Biochemist: The target is a PRC-barrel domain-containing protein from Pseudonocardiales.

Target sequence: MLFSEARRRDVVSTDTATRVARVDGFVVAAGPARVVLLRLGKVAGEGSLLSWEDLEGFGPDAATIADVSVIRTPHDEMEKRADSRELEIMGKRVITERGDELGNITDVDFDLDTGAVTTFLTRKEAIAADRLIGHGRYAVVVST

Starting minibinder sequence: GRELVEELMYLILHPKKFSEEEFEEAIKNIKEKIEKEDLSDEEIEFLETLIDVADNKYYSIRFFQ

Predicted starting complex, target first:
Amino acid sequence: MLFSEARRRDVVSTDTATRVARVDGFVVAAGPARVVLLRLGKVAGEGSLLSWEDLEGFGPDAATIADVSVIRTPHDEMEKRADSRELEIMGKRVITERGDELGNITDVDFDLDTGAVTTFLTRKEAIAADRLIGHGRYAVVVST
Amino acid sequence: GRELVEELMYLILHPKKFSEEEFEEAIKNIKEKIEKEDLSDEEIEFLETLIDVADNKYYSIRFFQ
């Protein structure tokens, strides 16, 4: 599944069978490369962040959660950065540990069941996500 | 130059080996060395990019796992 395909899907609470938010973005961690948080928009209550582990699943039409209580506000500095889009990797430069420029991320391929990130896509090439060393506000760093 | 990249890569690859005080001191020392070395603008930009990645990785990985 591509981030561009998963983005903007409704988030439905199974306890009420209602739409409570929409997927707006993804936060990726390294070691292993995986989705750890969803950033949500159009939230019916408070909060904006959803841990990957609090998803019941990603269906063909919607992402599902047990109830709105799993949607939360930032708890620390890093979650504030996630909430402010600073950790979004779509569009970021990819550089190697030697400083080589590999282009900008156009999309990300991931496993809907596990959240595992498999591939970073650029205009030039597909970059295996197991090369991910880390990322910050401005760039993604991969192994050579 | 290259020694600073190696120091930053070690912080990025092994964040759990450092207390917060040790990590912040290591970053401070690297920033001081960048100021003293005769580096090109491109070298400085790359090192500052790695500092940003190290900072993000240190504070995100420990709190999500």

Structural biologist: Every structure and outcome here is a computed prediction rather than a measurement.

Biochemist: Is the binder improved by the first trial, L13Y with D55A?

Structural biologist: It appears not; predicted binding worsens greatly. On the binder's first helix, L13 only grazes target I133, and tyrosine adds just a light touch on target E97. On the third helix, alanine gives up the salt bridge from D55 to target R81. Binder M9, D52 and N56 also lose some packing. Either edit could be responsible, and the starting design remains the template.

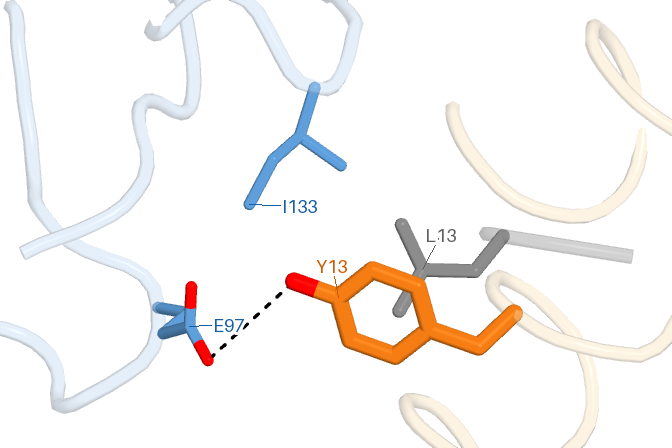
L13Y is shown with the old side chain in gray, the new one in orange, and target E97 and I133 in blue. Each close-up shows one of several predicted models, with close polar atoms joined by dashes; the description keeps to bonds found in a majority of the models.

Biochemist: How would you characterise the impact of V53I with Y59T on the bound state?

Structural biologist: It is predicted to be strongly destabilised. Binder V53, on the third helix, rests against target strand residues G134, H135 and V141. Isoleucine also reaches target I133, while position 59 trades a faint contact with target M78 for one with D76. The binder shifts, and its N56 loses a hydrogen bond to the target H135 backbone. Extra bulk at 53 may be the cause, though the edits are not separated.

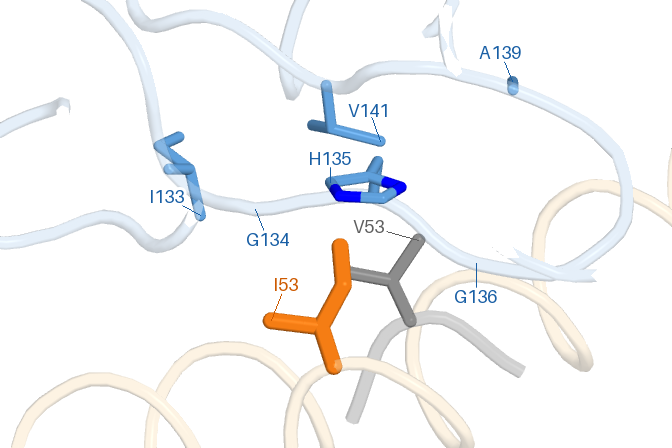
V53I is shown with target I133, G134, H135 and V141.

Biochemist: Describe the binding consequence of V53T with Q65N.

Structural biologist: None, as predicted. Threonine is about the size of valine and keeps the contacts with target G134, H135 and V141. At the binder's tail, N65 hydrogen bonds to the backbone of target G31, which Q65 only brushes, but no clear advantage follows.

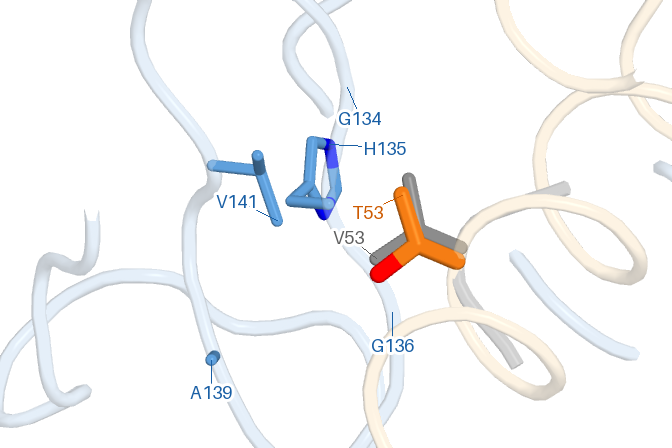
V53T is shown beside target G134, H135 and V141.

Biochemist: Is the binder improved by F46H?

Structural biologist: It appears not; predicted binding hardly changes. F46, on the third helix, lies against target I95, R98 and G99. Histidine gives up I95 but covers the target loop from E97 to G99 and hydrogen bonds to the E97 backbone. The polar gain may offset the lost hydrophobic contact.

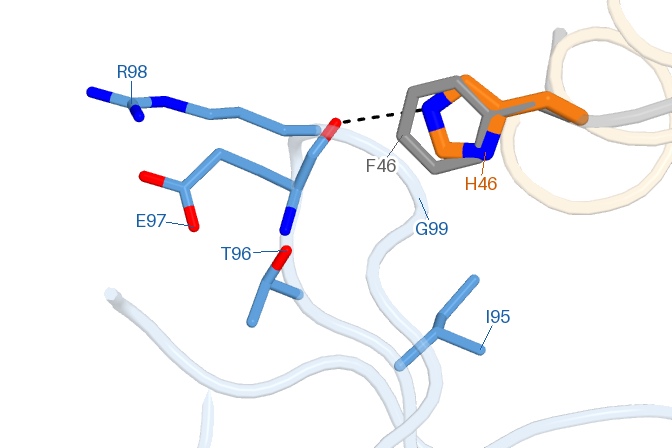
F46H is shown with target residues I95 through G99.

Biochemist: What does V53T alone do to the bound state?

Structural biologist: The modelled bound state is essentially unaltered. Threonine sits against target G134, H135 and V141 just as valine does, suggesting that this site tolerates a hydroxyl if the small, branched shape is kept. The template keeps valine.

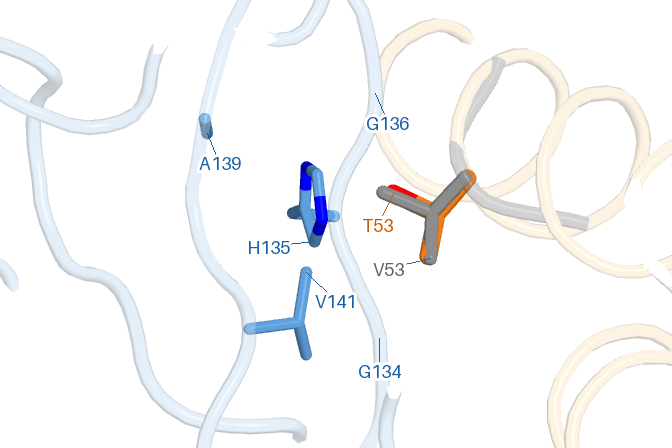
V53T is shown among target G134, H135, G136, A139 and V141.

Biochemist: What is the binding consequence of M9L with D55E?

Structural biologist: None is predicted. M9, on the first helix, contacts target E97 and I133. Leucine keeps only E97, while binder L13 settles against I133. Glutamate at 55 preserves the charge but loses the salt bridge to target R81. The edits could each be neutral, or could cancel out.

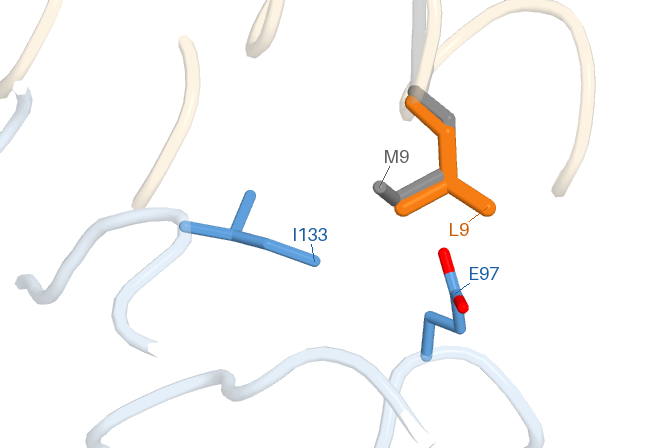
M9L is shown with target E97 and I133.

Biochemist: Does S60N improve the binder?

Structural biologist: It appears not; predicted binding worsens. The small serine on the third helix fits against M78 in a target helix, whereas asparagine makes only glancing contact. A larger polar group seems poorly suited to that hydrophobic neighbour.

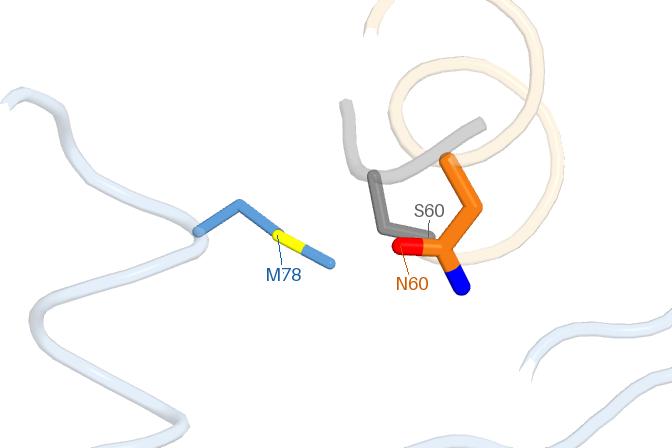
S60N is shown next to target M78.

Biochemist: How would you characterise the impact of V53M on the bound state?

Structural biologist: It is greatly destabilised in the prediction. Methionine keeps valine's contacts and extends to target I133. Some packing appears elsewhere, but binder F46 loses target R98, binder D52 loses target Y138, and the salt bridge from binder D55 to target R81 breaks. I infer that a long side chain here keeps the helix from seating properly, which fits the results with isoleucine and threonine.

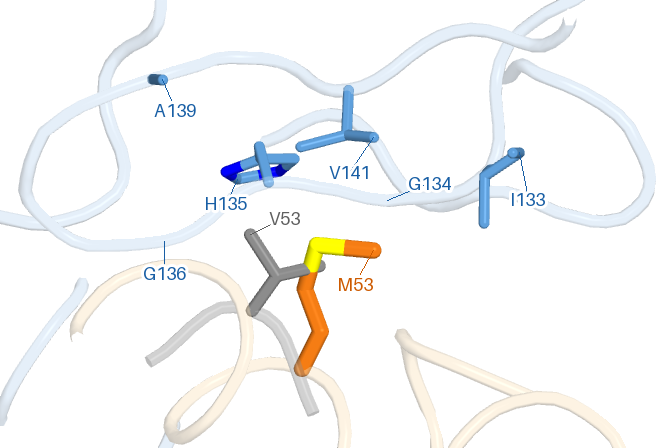
V53M is shown with target I133, G134, H135 and V141.

Biochemist: Give me a verdict on the binding consequence of L50Y.

Structural biologist: Decline, by prediction. L50, on the third helix, makes a hydrophobic contact with target V141. Tyrosine instead lies against target I95 and E97 and hydrogen bonds to the backbone of T96, E97 and G99. Meanwhile, binder F46 loses its hold on target I95 and R98. The new hydrogen bonds apparently do not repay the disrupted packing.

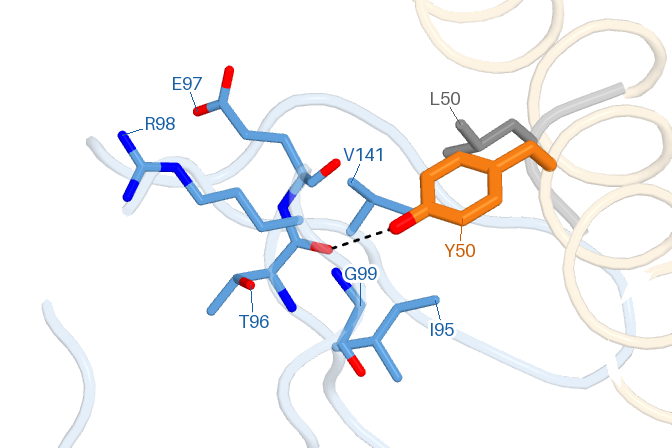
L50Y is shown with target I95 through G99 and V141.

Biochemist: Is the binder improved by F64R with Q65F?

Structural biologist: It appears not; computed binding is far worse. Neither residue at 64 has a lasting target contact, and position 65 only skims target R34 before and after. Yet the binder shifts, its K57 loses a hydrogen bond to the target I133 backbone, and its D52 and N56 lose some packing. The tail's own contacts do not explain so large an effect.

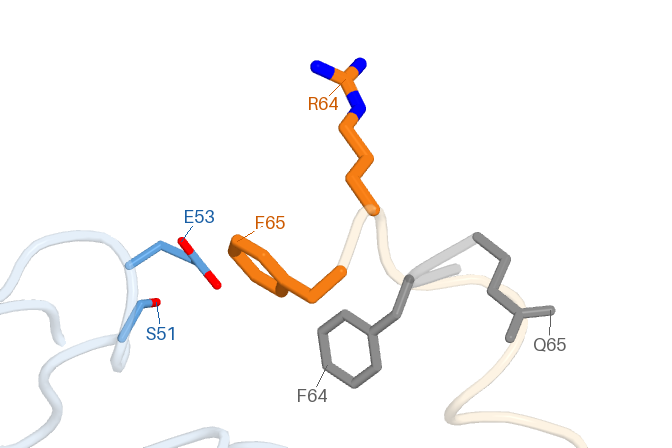
F64R and Q65F are shown with target S51 and E53, with the old binder laid onto the new pose.

Biochemist: How does D52E with Q65D affect the bound state?

Structural biologist: It is predicted to be destabilised. D52, on the third helix, nestles into the target loop of G136, R137 and Y138, forming both a salt bridge with R137 and a hydrogen bond to its backbone. Glutamate merely brushes that loop, and D65 loses the tail's faint contacts. Aspartate's shorter reach may matter as well as its charge, although the tail edit could contribute.

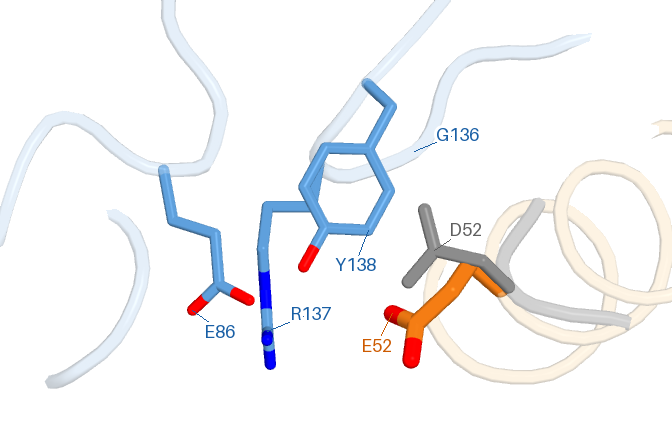
D52E is shown with target E86, G136, R137 and Y138.

Biochemist: Describe the binding consequence of E45K with D52T.

Structural biologist: Decline, and the predicted drop is large. The binder can no longer be placed reliably, so its new contacts are unknown. Threonine removes the charge that pairs with target R137, and lysine puts a positive charge where binder E45 lightly touches target R93. Both are plausible liabilities.

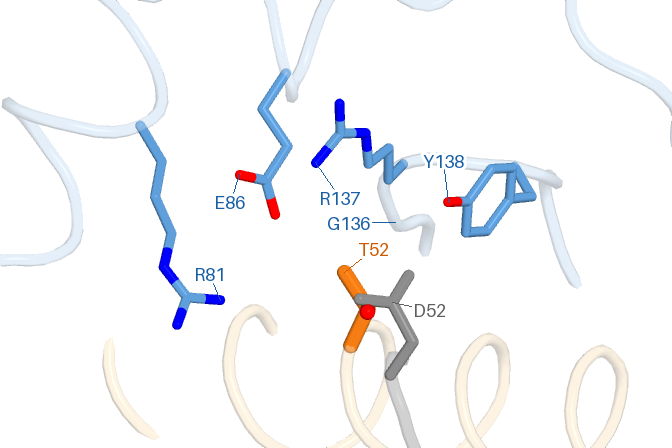
D52T is shown with target R81, E86, G136, R137 and Y138.

Biochemist: Is the binder improved by D52Y alone?

Structural biologist: It appears not; predicted binding worsens sharply, again with no trustworthy bound arrangement. This trial isolates position 52. A bulky, neutral ring cannot reproduce aspartate's salt bridge to target R137, and probably fits that loop poorly.

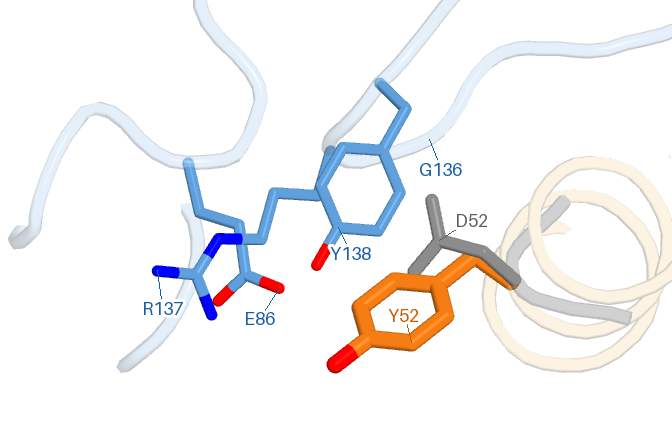
D52Y is shown with target E86, G136, R137 and Y138.

Biochemist: How would you characterise the impact of M9I on the bound state?

Structural biologist: It is predicted to be stabilised, and M9I enters the template. Isoleucine keeps target E97 and releases I133, against which binder L13 now packs. The trial containing M9L shows the same rearrangement without a gain, so these contacts alone do not explain it. The difference could lie in isoleucine's shape or in that trial's accompanying D55E.

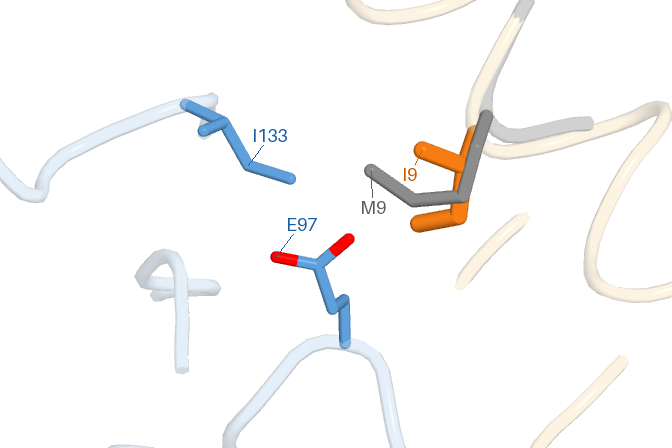
M9I is shown with target E97 and I133.

Biochemist: What does D52Y do to binding on this template?

Structural biologist: Decline, predicted to be steep. With aspartate the binder engages target G136, R137 and Y138, while with tyrosine it has no dependable placement. The edit on the first helix does not seem to relax the need for D52.

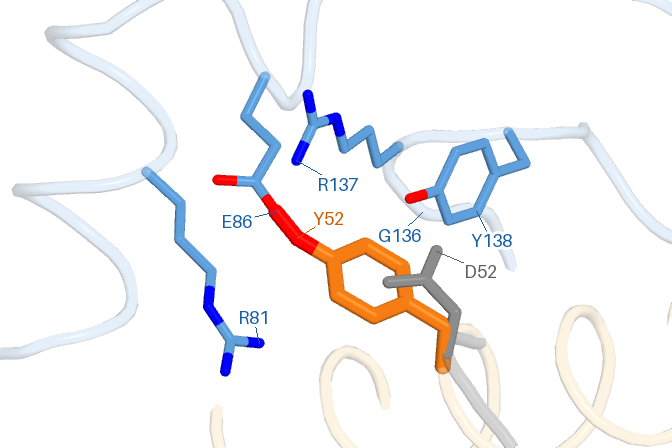
D52Y is shown with target R81, E86 and G136 through Y138.

Biochemist: Is the binder improved by T49I with V53T?

Structural biologist: It appears so; predicted binding improves, and both edits join the template. On the third helix, T49 lightly touches target R93, I95 and A139, and isoleucine adds a slight contact with Y138. T53 keeps valine's partners. Binder E45 gains a salt bridge to target R93 and binder F64 meets target A29, though binder D52 loses its packing against target G136. Since V53T alone is neutral on the starting design, the more hydrophobic residue at 49 is the likelier contributor, but it is not tested alone.

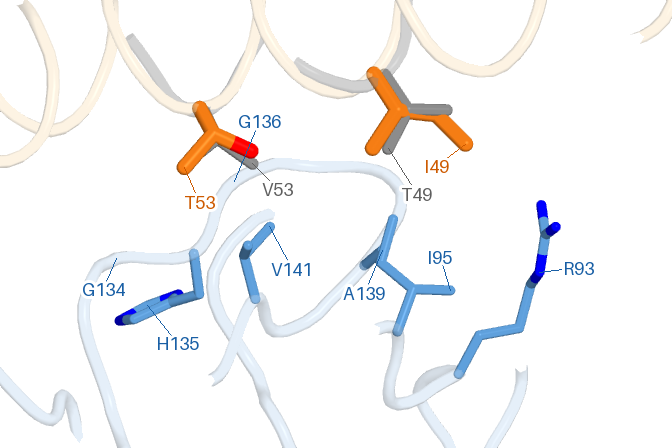
T49I and V53T are shown with target R93, I95, G134, H135, A139 and V141.

Biochemist: What is the impact of N56G on the bound state?

Structural biologist: The modelled bound state is destabilised, so the template keeps N56. That asparagine rests against target L87 and G136, whereas glycine only grazes target R81 and H135. Binder D52 gains contacts with its loop, but binder F63 loses target L37. Removing the side chain probably costs packing, and glycine may also loosen the third helix.

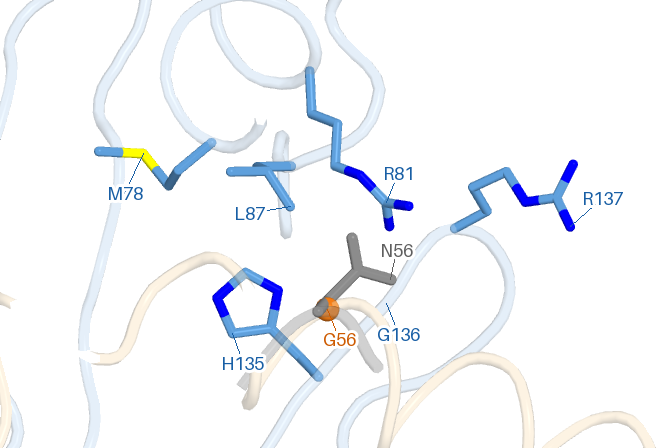
N56G is shown with target R81, L87, H135 and G136.

Biochemist: Describe the binding consequence of F63H.

Structural biologist: Improvement, as predicted, and the edit is kept. At the end of the third helix, F63 lies against target V36, L37 and M78, and its backbone hydrogen bonds to target R34. Histidine stays against M78 and hydrogen bonds to target D76 and E79, while binder F64 takes over the backbone bond to R34. Binder R62 loses salt bridges to those same acidic residues but also escapes the like charge of target R72. A polar ring seems to suit this acidic patch, though the wider rearrangement may share the credit.

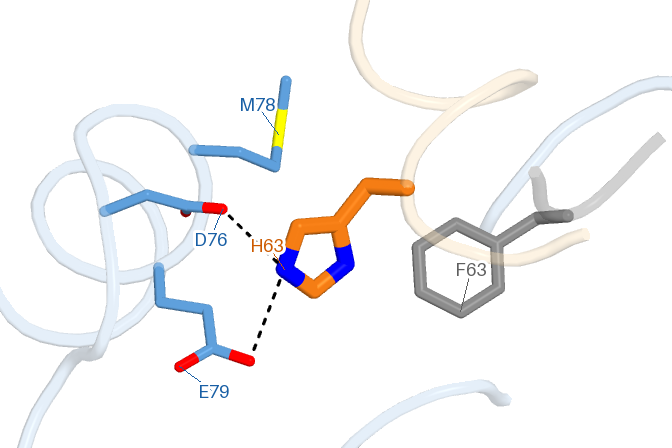
F63H is shown with target D76, M78 and E79, with the old binder laid onto the new pose.

Biochemist: Which design is best overall?

Structural biologist: The one carrying M9I, T49I, V53T and F63H. It is predicted to bind far better than the start, and its interface is modelled with confidence.

Final sequence: GRELVEELIYLILHPKKFSEEEFEEAIKNIKEKIEKEDLSDEEIEFLEILIDTADNKYYSIRHFQ

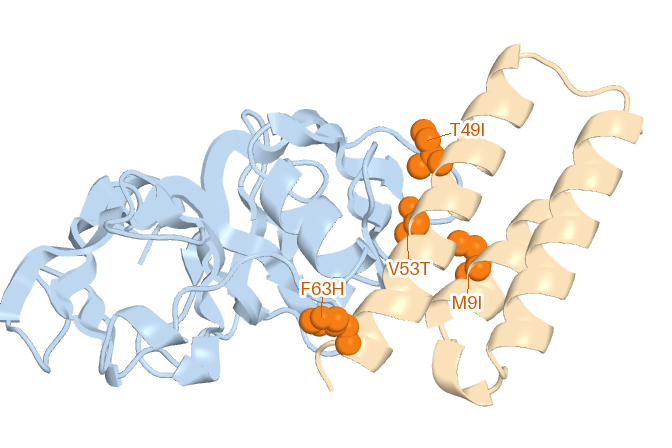
The whole final complex is shown with the target in pale blue, the binder in pale orange, and side chains that differ from the start as orange spheres.

Biochemist: What does this target want from a binder?

Structural biologist: The predictions favor an interface carried by the binder's third helix, lying along target residues I133 to V141. They favor aspartate at 52 to pair with target R137, and a small branched residue, valine or threonine, at 53. Around these, they favor leucine at 50 against target V141, asparagine at 56 against target L87 and G136, and a small serine at 60. Phenylalanine or histidine at 46 covers the target loop from E97 to G99, and isoleucine at 49, tested only alongside T53, ends up against target I95.

Toward the edges, they favor isoleucine at 9 beside target E97 and histidine at 63 beside target D76 and E79. In the final model, binder I12 and L13 cover target I133, whose backbone bonds to binder K57, and binder F64 rests on target V36, L37 and M78. Binder E45 and D55 pair with target R93 and R81, although no trial isolates their value.

The predictions argue against replacing D52, even with the same charge, and against extra bulk at 53, tyrosine at 50, glycine at 56 or asparagine at 60. They also suggest care with the tail, even where it seems to touch little, and with new hydrogen bonds that come at the cost of existing packing.